# Antibody Fv design against N5-carboxyaminoimidazole ribonucleotide mutase

Target, N5-carboxyaminoimidazole ribonucleotide mutase: MGSRSDWPHLRPAQSYLRRQNIPTEVRVVSAHRTPLRLLGYARSARKRGLRILIAGAGGAAHLPGMAAALTPLPVLGVPIPGKALRGLDALLSIAQMPAGIPVATFPIGRKGALAAARFAASLLKNLP

Starting Fv, numbered sequentially along each chain: VH: EVQLVESGGGLVQPGGSLRLSCAASGFSISDYDLHWVRQAPGKGLEWVASIYPDVNLISYADSVKGRFTISADTSKNTAYLQMNSLRAEDTAVYYCARESDGEEYPYILYTYMEYWGQGTLVTVSS VL: DIQMTQSPSSLSASVGDRVTITCRASQSISNYLAWYQQKPGKAPKLLIYSASSLQSGVPSRFSGSRSGTDFTLTISSLQPEDFATYYCQQDYTRYTFGQGTKVEIK

Here is the predicted structure of the unmutated complex.
Amino acid sequence: MGSRSDWPHLRPAQSYLRRQNIPTEVRVVSAHRTPLRLLGYARSARKRGLRILIAGAGGAAHLPGMAAALTPLPVLGVPIPGKALRGLDALLSIAQMPAGIPVATFPIGRKGALAAARFAASLLKNLP
Amino acid sequence: EVQLVESGGGLVQPGGSLRLSCAASGFSISDYDLHWVRQAPGKGLEWVASIYPDVNLISYADSVKGRFTISADTSKNTAYLQMNSLRAEDTAVYYCARESDGEEYPYILYTYMEYWGQGTLVTVSS
Amino acid sequence: DIQMTQSPSSLSASVGDRVTITCRASQSISNYLAWYQQKPGKAPKLLIYSASSLQSGVPSRFSGSRSGTDFTLTISSLQPEDFATYYCQQDYTRYTFGQGTKVEIK
């Protein structure tokens, strides 16, 4: 997630995955404030044994797209609601990623976080 | 101040039913994972069931699946555990617990069971 | 499920003793481990989260450490109020608890 303030919207994803007995880690990584941490995290994720990234960000949310550009792992994008556009700006930012950098886009907010988690669990159960 | 108060424990015969309540104050139960954890006399802690009311995310331990039902009434800020087909091995003190808000330790977020009620005793005996 | 194995199951110690309790996870759980203290007739109380982070209000004589899948709770100088049962719990996946370690007066 891009900010600690995103956590209340992303919390259902961790709750779901934990209940599915799927190991889950939660990180705060800002594409704007900590770009070197994002680079290091995304590039090392596969070697560390991570299989799927769920990336949530609000506003002009660049985190899911930037992570997807830096890792071969699947990236599931969750738009976080903001004040002015209630998450529409985050949704549009994720959906408008360049054609060469695919990011799966999920509904805005807590429902989207849960949907991304359910999708991740399905991938892990049905793929080697 | 976050508080959890369990009630509804008592003596019941095998095969009977009982409903436990966890009344919460100081926070909205709709926003948090709530857990039931039990402890048989002289034994360790066992997780039983969880609910995340806002998204209606519910889970059970295998030992109680199909017999216990967790629910929440957000208007009363109260969670419930309906226990059916009770067995002697269900005898325990039942605790209600709430997950933390999440502790951030340099860019990593951890959660744990921070708040616990006082417990309510359920005895299943012939 | 990830199994948490505590040792010893009980110990006897005197006030002022250094006490160590270990907890082993059946597979990697990173630092997703908590330690709880429980006194008779009371609910568990959180002591340590994230393997080594001290909860607010917990005395500094308590400390936690990790080596791989082995986790240790240490009480540097045992006090009368520390006679209790201690549990570890992993929160990496579906919650599981260790079987507990009872610390008794010698």
């Amino acid at each position: 997630m891009g900010s600690r303030s995103d956590w209340p919207h992303l919390r259902p994803a961790q709750s779901y995955l934990r209940r599915q007995n799927i190991p889950t880690e939660v990180r705060v990584v800002s594409a704007h404030r900590t770009p070197l941490r994002l680079l290091g995290y995304a590039r090392s994720a596969r070697k560390r044994g991570l299989r799927i990234l769920i990336a949530g960000a609000g506003g002009a949310a660049h985190l899911p797209g930037m992570a997807a550009a830096l890792t071969p792992l699947p990236v599931l994008g969750v738009p976080i609601p903001g004040k002015a556009l209630r998450g529409l700006d985050a949704l549009l930012s994720i959906a408008q990623m360049p054609a060469g950098i695919p990011v799966a886009t999920f509904p805005i907010g807590r429902k989207g976080a849960l949907a991304a988690a359910r999708f991740a669990a399905s991938l892990l159960k049905n793929l080697p | 101040e976050v508080q959890l108060v369990e009630s509804g424990g008592g003596l019941v015969q095998p095969g009977g039913s009982l409903r436990l309540s966890c009344a919460a104050s100081g926070f909205s139960i709709s926003d948090y994972d709530l857990h039931w954890v039990r402890q048989a006399p002289g034994k360790g802690l066992e997780w039983v069931a969880s609910i995340y009311p806002d998204v209606n995310l519910i889970s059970y331990a295998d030992s109680v699946k199909g017999r216990f039902t967790i629910s929440a009434d957000t208007s009363k800020n109260t969670a419930y555990l309906q226990m059916n087909s009770l067995r002697a091995e269900d005898t325990a003190v039942y605790y209600c617990a709430r997950e933390s808000d999440g502790e951030e330790y340099p860019y990593i977020l951890y959660t744990y069971m921070e708040y616990w009620g006082q417990g309510t005793l359920v005895t299943v005996s012939s | 499920d990830i199994q948490m194995t505590q040792s010893p199951s009980s110990l006897s110690a005197s006030v002022g003793d250094r006490v160590t309790i270990t907890c082993r996870a059946s597979q990697s759980i990173s630092n997703y481990l908590a330690w709880y203290q429980q006194k008779p007739g009371k609910a568990p109380k959180l002591l340590i989260y994230s393997a080594s982070s001290l909860q607010s209000g917990v005395p500094s004589r308590f400390s936690g450490s990790r080596s791989g899948t082995d986790f240790t709770l240490t009480i540097s100088s045992l006090q009368p109020e520390d006679f209790a049962t201690y549990y570890c719990q992993q929160d990496y996946t579906r919650y599981t608890f260790g079987q507990g370690t009872k610390v008794e007066i010698k």

All structures and binding changes here are computed predictions, not measurements.

Mutant 1. VH S100K and I108Q come together in CDR-H3, where Ser100 hydrogen-bonds through its backbone to target Arg11 and Ile108 rests against target Arg27. With both swaps, the modelled complex seems far more loosely bound, and no reliable pose emerges. Lysine may be repelled by the target's arginines, but neither swap is tested alone. The start remains the working design.

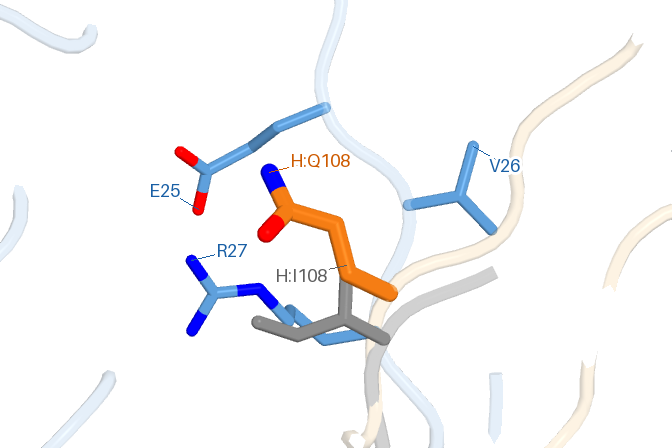
VH I108Q beside target Glu25, Val26 and Arg27, with the old side chain gray, the new one orange and target residues blue. Only one of the repeated predictions is pictured each time, with dashes for its possible hydrogen bonds; a bond that most other predictions lack is treated as absent in the text.

Mutant 2. VH I58E changes a CDR-H2 residue that only grazes target Arg19. The predicted verdict for binding is essentially no change. Glutamate is just as peripheral, apparently too poorly placed for a salt bridge, and is not kept.

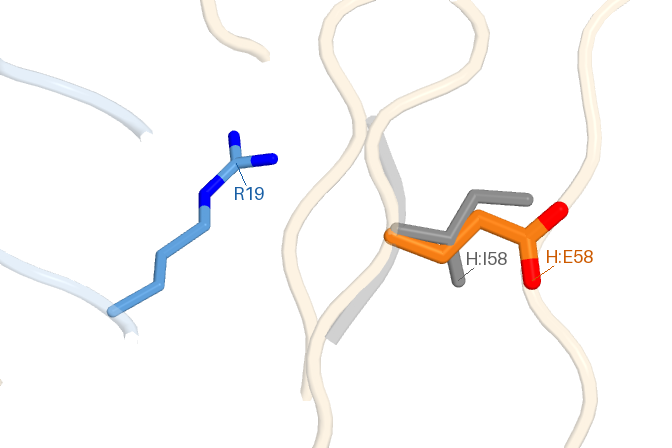
VH I58E near target Arg19.

Mutant 3. VH S100G is paired with VL Y92N in CDR-L3. Ser100 has its backbone bond to target Arg11, and Tyr92 lies against target Pro23. The mutant roughly matches the working design in predicted binding. Gly100 makes no lasting contact, while Asn92 stays on Pro23 and bonds to the target's Thr24 backbone. VH Asp101 gains a salt bridge to Arg11, but VH Thr111 and VL Thr93 lose hydrogen bonds to target Gln14 and Asn21, respectively. These changes may cancel, and neither swap is kept.

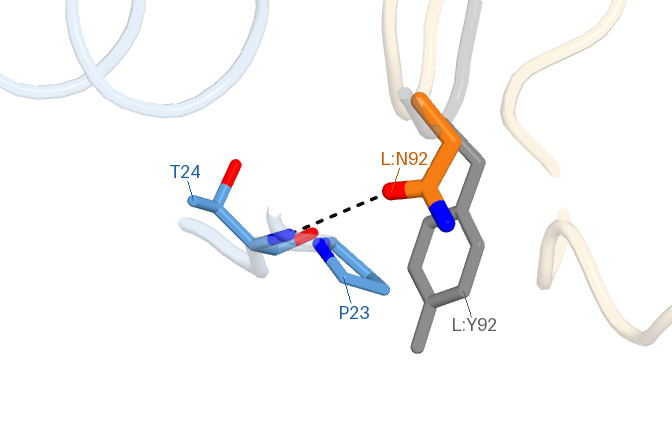
VL Y92N with target Pro23 and Thr24.

Mutant 4. VH L57V shortens a CDR-H2 residue that packs against target Ser15, Tyr16 and Arg19, with a backbone bond to the last. Predicted binding resembles that of the working design. Valine retains the packing and adds target Leu114, though the backbone bond goes, as does VH Thr111's bond to target Gln14. Either aliphatic side chain seems adequate, and leucine stays.

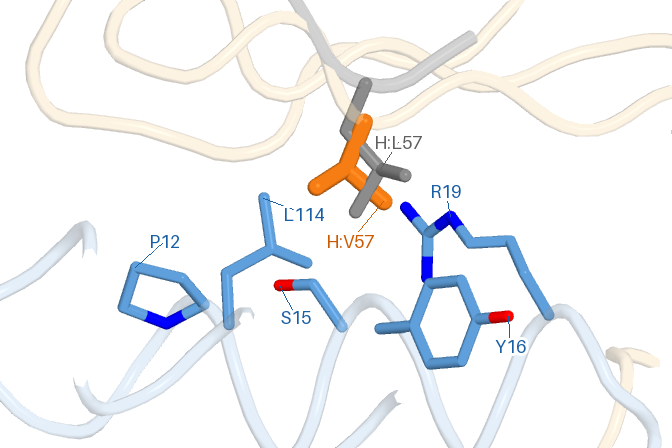
VH L57V among target Pro12, Ser15, Tyr16, Arg19 and Leu114.

Mutant 5. VH S59M replaces a CDR-H2 serine that touches and hydrogen-bonds to target Arg19. Of the two, the working design is predicted to be much the better binder, and it stays. The mutant cannot be placed with confidence, perhaps because methionine removes the hydroxyl and crowds the arginine.

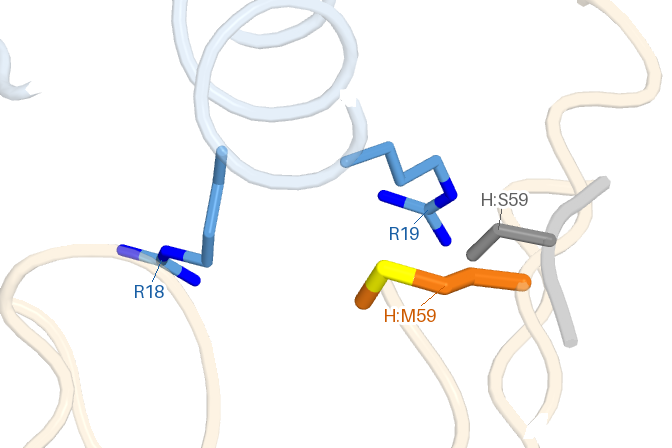
VH S59M beside target Arg18 and Arg19.

Mutant 6. VH Y107G removes a CDR-H3 ring that lies on target Arg37, at a position whose backbone pairs with target Val28. The swap leaves the modelled complex about as stable. Glycine loses Arg37 but preserves the pairing and adds a backbone bond to target Arg27, suggesting that the ring is dispensable. The working design is unchanged.

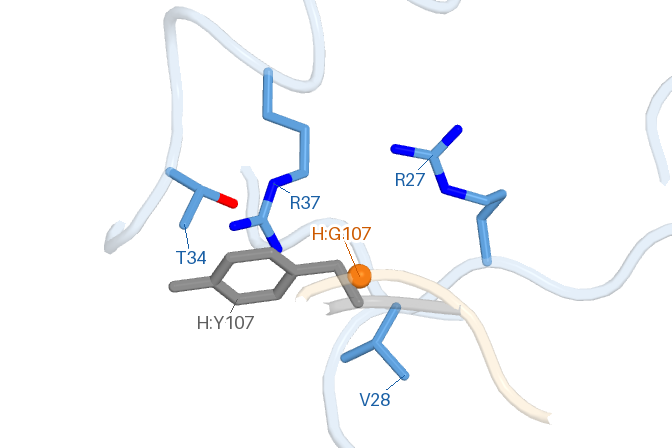
VH Y107G with target Arg27, Val28, Thr34 and Arg37.

Mutant 7. VH S50Y is combined with VL T93N. Ser50, in CDR-H2, just brushes target Arg19, while Thr93, in CDR-L3, bonds to target Asn21 and packs against it and Pro23. The predicted complex seems much more loosely bound, with no dependable pose. Tyrosine may not fit beside Arg19, though the threonine's loss could also matter. Both swaps are dropped.

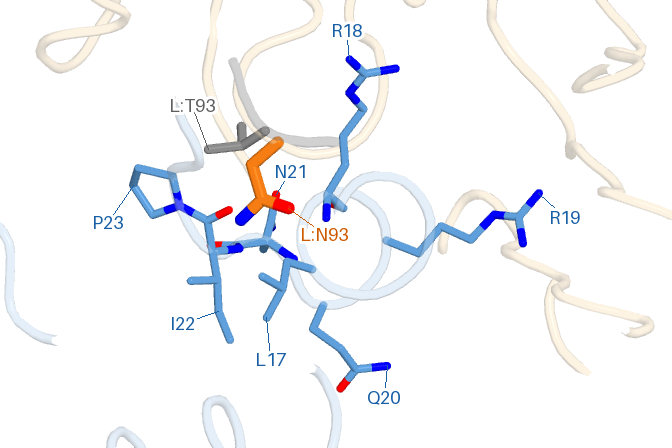
VL T93N, laid onto the working design's pose, along target Leu17 to Pro23.

Mutant 8. VH L57W and S59Y put aromatics where leucine covers target Ser15, Tyr16 and Arg19 and serine bonds to Arg19. The predicted verdict is severe impairment, and neither is kept. No trustworthy pose is found. Crowding is plausible, but since Met59 alone fares very poorly, tryptophan cannot be singled out.

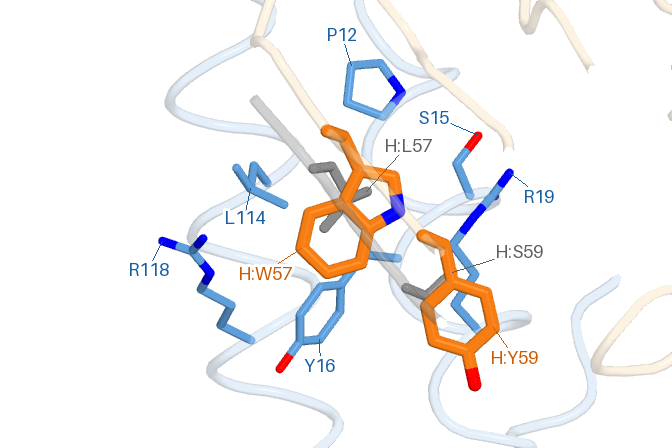
VH L57W and S59Y with target Pro12, Ser15, Tyr16, Arg19, Leu114 and Arg118.

Mutant 9. VH I108Y replaces the isoleucine resting on target Arg27. The mutant outperforms the working design in predicted binding and takes its place. Tyrosine hydrogen-bonds to Arg27 and spreads across target Glu25, Arg27 and Tyr41. VH Tyr107 now meets Arg27 too, and VL Asp91 gains packing and a salt bridge with target Arg18. A side chain that can both cover and bond to Arg27 probably suits this partly polar patch.

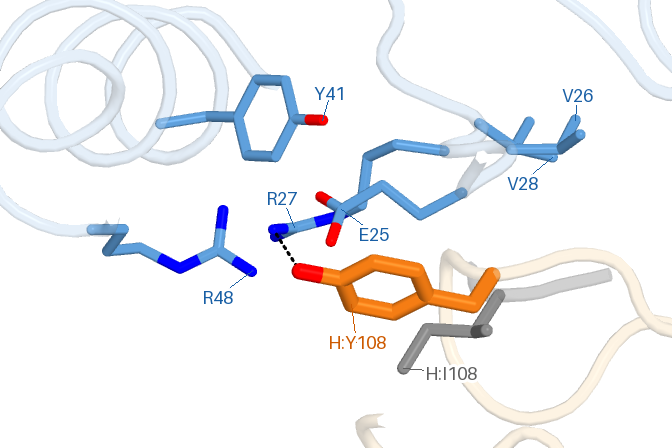
VH I108Y with target Glu25 to Val28, Tyr41 and Arg48.

Mutant 10. VH Y108N comes with VL D91F in CDR-L3. Tyr108 has the contacts just described, and Asp91 holds target Arg18 by packing, a backbone bond and a salt bridge. Predicted binding surpasses that of the working design, and both swaps carry forward. Asn108 retains only the bond and packing with target Arg27, while Phe91 keeps all but the salt bridge.

Elsewhere, VH Ser50 settles against target Arg19 and VH Thr111 adds a backbone bond to Arg18. VH Leu109 shifts its packing away from target Met1, toward Arg4. VH Tyr107 loses its pairing with target Val28, and VL Asp1 its bond to target Asn21. A ring may suit Arg18's flat, charged end, but neither swap can be credited alone.

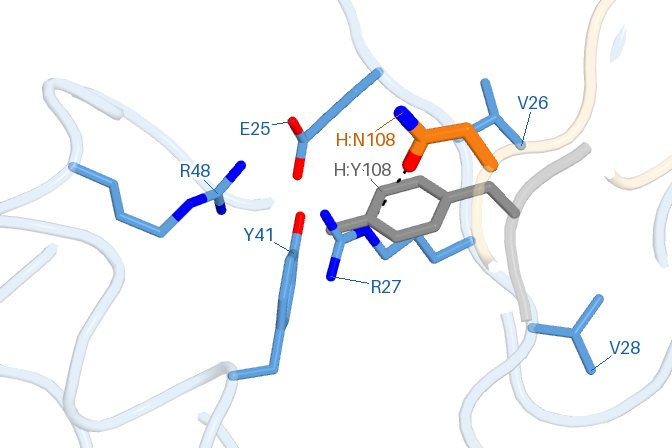
VH Y108N with target Glu25 to Val28, Tyr41 and Arg48.

Mutant 11. VH L109P alters a CDR-H3 leucine that nestles against target Arg4, Trp7 and Val26 and pairs with the Val26 backbone. The working design is by far the better predicted binder, so leucine stays. The mutant has no convincing pose. Proline lacks a backbone NH and leucine's reach, so it probably disrupts both pairing and packing.

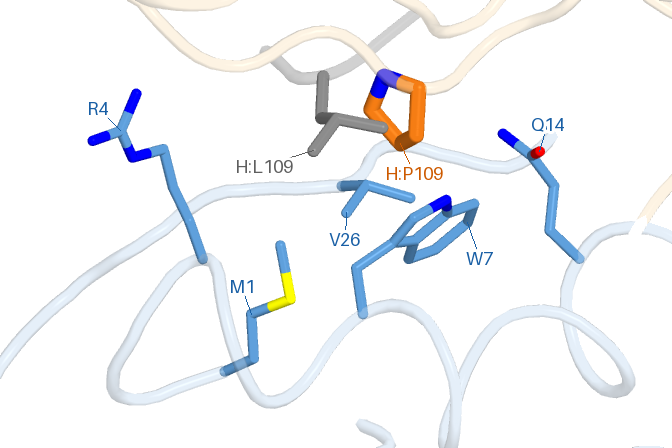
VH L109P among target Met1, Arg4, Trp7, Gln14 and Val26.

Mutant 12. VH G102Y adds a ring where the CDR-H3 backbone bonds to target Arg4. The swap strongly destabilizes the modelled complex and is dropped. With no reliable pose to inspect, one possibility is that the loop needs glycine's flexibility or small size.

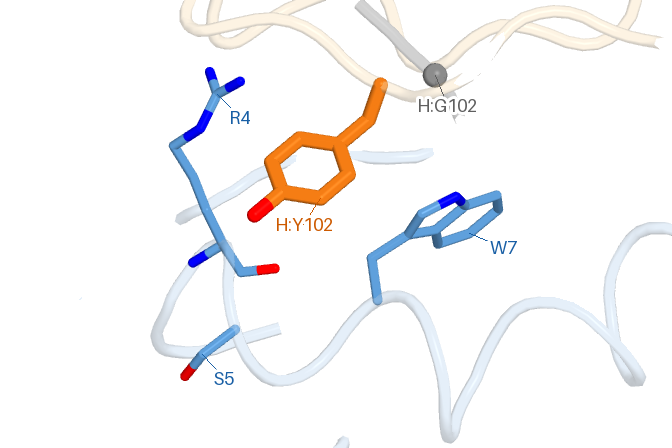
VH G102Y near target Arg4, Ser5 and Trp7.

Mutant 13. VH E104Y replaces a CDR-H3 glutamate lying against target Val28. The predicted complex seems more loosely bound, so glutamate stays. Tyrosine still touches Val28, but VH Leu109 loses its packing on target Arg4. The contacts explain little, though removing negative charge near an arginine-rich surface may contribute.

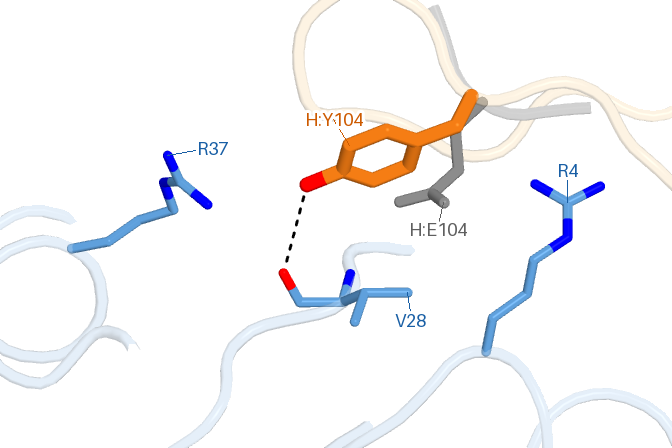
VH E104Y with target Arg4, Val28 and Arg37.

Mutant 14. VH Y52F removes the hydroxyl from a CDR-H2 ring that sits on target Arg11, Pro12 and Ser15. The predicted verdict is improvement, and this becomes the working design. Phenylalanine trades Ser15 for target Arg110, VH Val55 also reaches Arg110, and VH Leu57 meets target Leu114. Leu57's backbone bond to target Arg19 and VL Tyr95's bond to target Arg18 are lost. The hydroxyl had no evident partner on the target, so removing it may let the loop seat more closely.

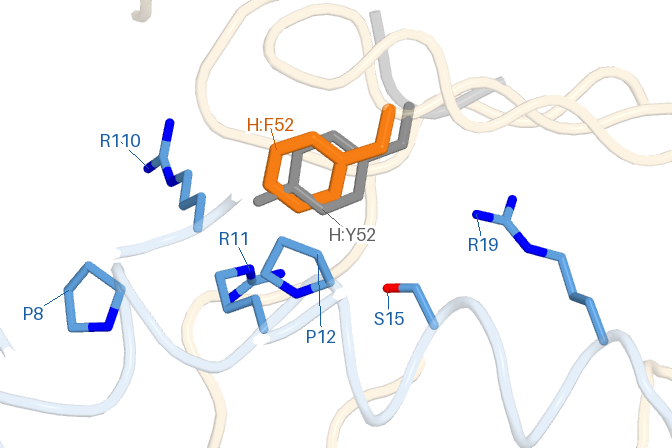
VH Y52F with target Pro8, Arg11, Pro12, Ser15, Arg19 and Arg110.

Mutant 15. VL R94I changes a CDR-L3 arginine that pairs backbones with target Arg18, bonds to the Arg19 backbone and packs against Arg19 and Asn21. The mutant about matches the working design in predicted binding and is not kept. Isoleucine preserves the pairing and packing but not the Arg19 bond. VL Thr93 and Tyr95 regain bonds to Asn21 and Arg18, respectively, while VH Ser50 loses its packing on Arg19. The backbone probably matters more here than the charge.

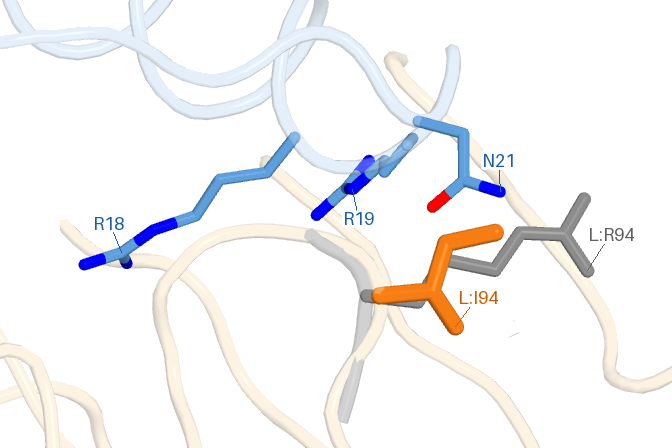
VL R94I beside target Arg18, Arg19 and Asn21.

The best design overall is mutant 14, which carries VH Y52F, VH I108N and VL D91F and is predicted to bind far better than the start, with a confidently modelled interface.

Final Fv: VH: EVQLVESGGGLVQPGGSLRLSCAASGFSISDYDLHWVRQAPGKGLEWVASIFPDVNLISYADSVKGRFTISADTSKNTAYLQMNSLRAEDTAVYYCARESDGEEYPYNLYTYMEYWGQGTLVTVSS VL: DIQMTQSPSSLSASVGDRVTITCRASQSISNYLAWYQQKPGKAPKLLIYSASSLQSGVPSRFSGSRSGTDFTLTISSLQPEDFATYYCQQFYTRYTFGQGTKVEIK

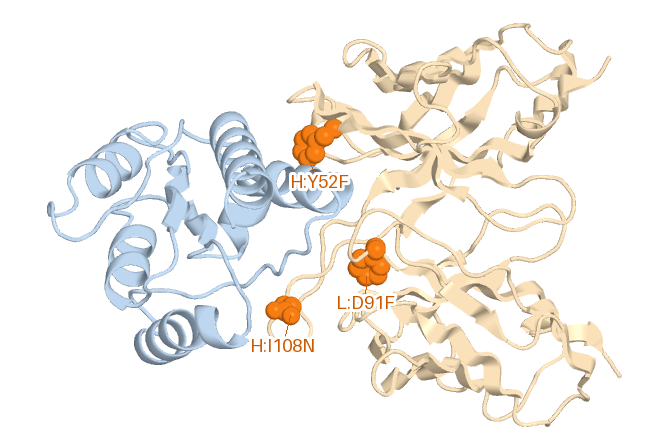
The whole final complex, with the target pale blue, the Fv pale orange and side chains that differ from the start as orange spheres.

Against this arginine-rich target, the predictions favor a mix of acidic and hydrophobic side chains. VH Asp31 and Asp54 pair with target Arg110, VH Asp33 with Arg19 and VH Glu99 with Arg18, although none of these is varied. VH 52 favors phenylalanine over target Arg11 and Pro12, VH 57 takes leucine or valine, and VH 59 favors a small hydrogen-bonding serine beside target Arg19.

In CDR-H3, the predictions favor Gly102 by target Arg4, Glu104 by Val28, and Leu109 against Trp7 and Val26. VH 108 does well with a residue that hydrogen-bonds to target Arg27, either tyrosine or, alongside VL Phe91 on target Arg18, asparagine. VH 58, VH 107 and VL 94 tolerate the swaps tried.

The predictions argue against bulk at VH 59 or 102, tyrosine at VH 104 and proline at VH 109. Lysine at VH 100 and large rings at VH 50 or 57 are suspect, but are seen only in combination with other swaps.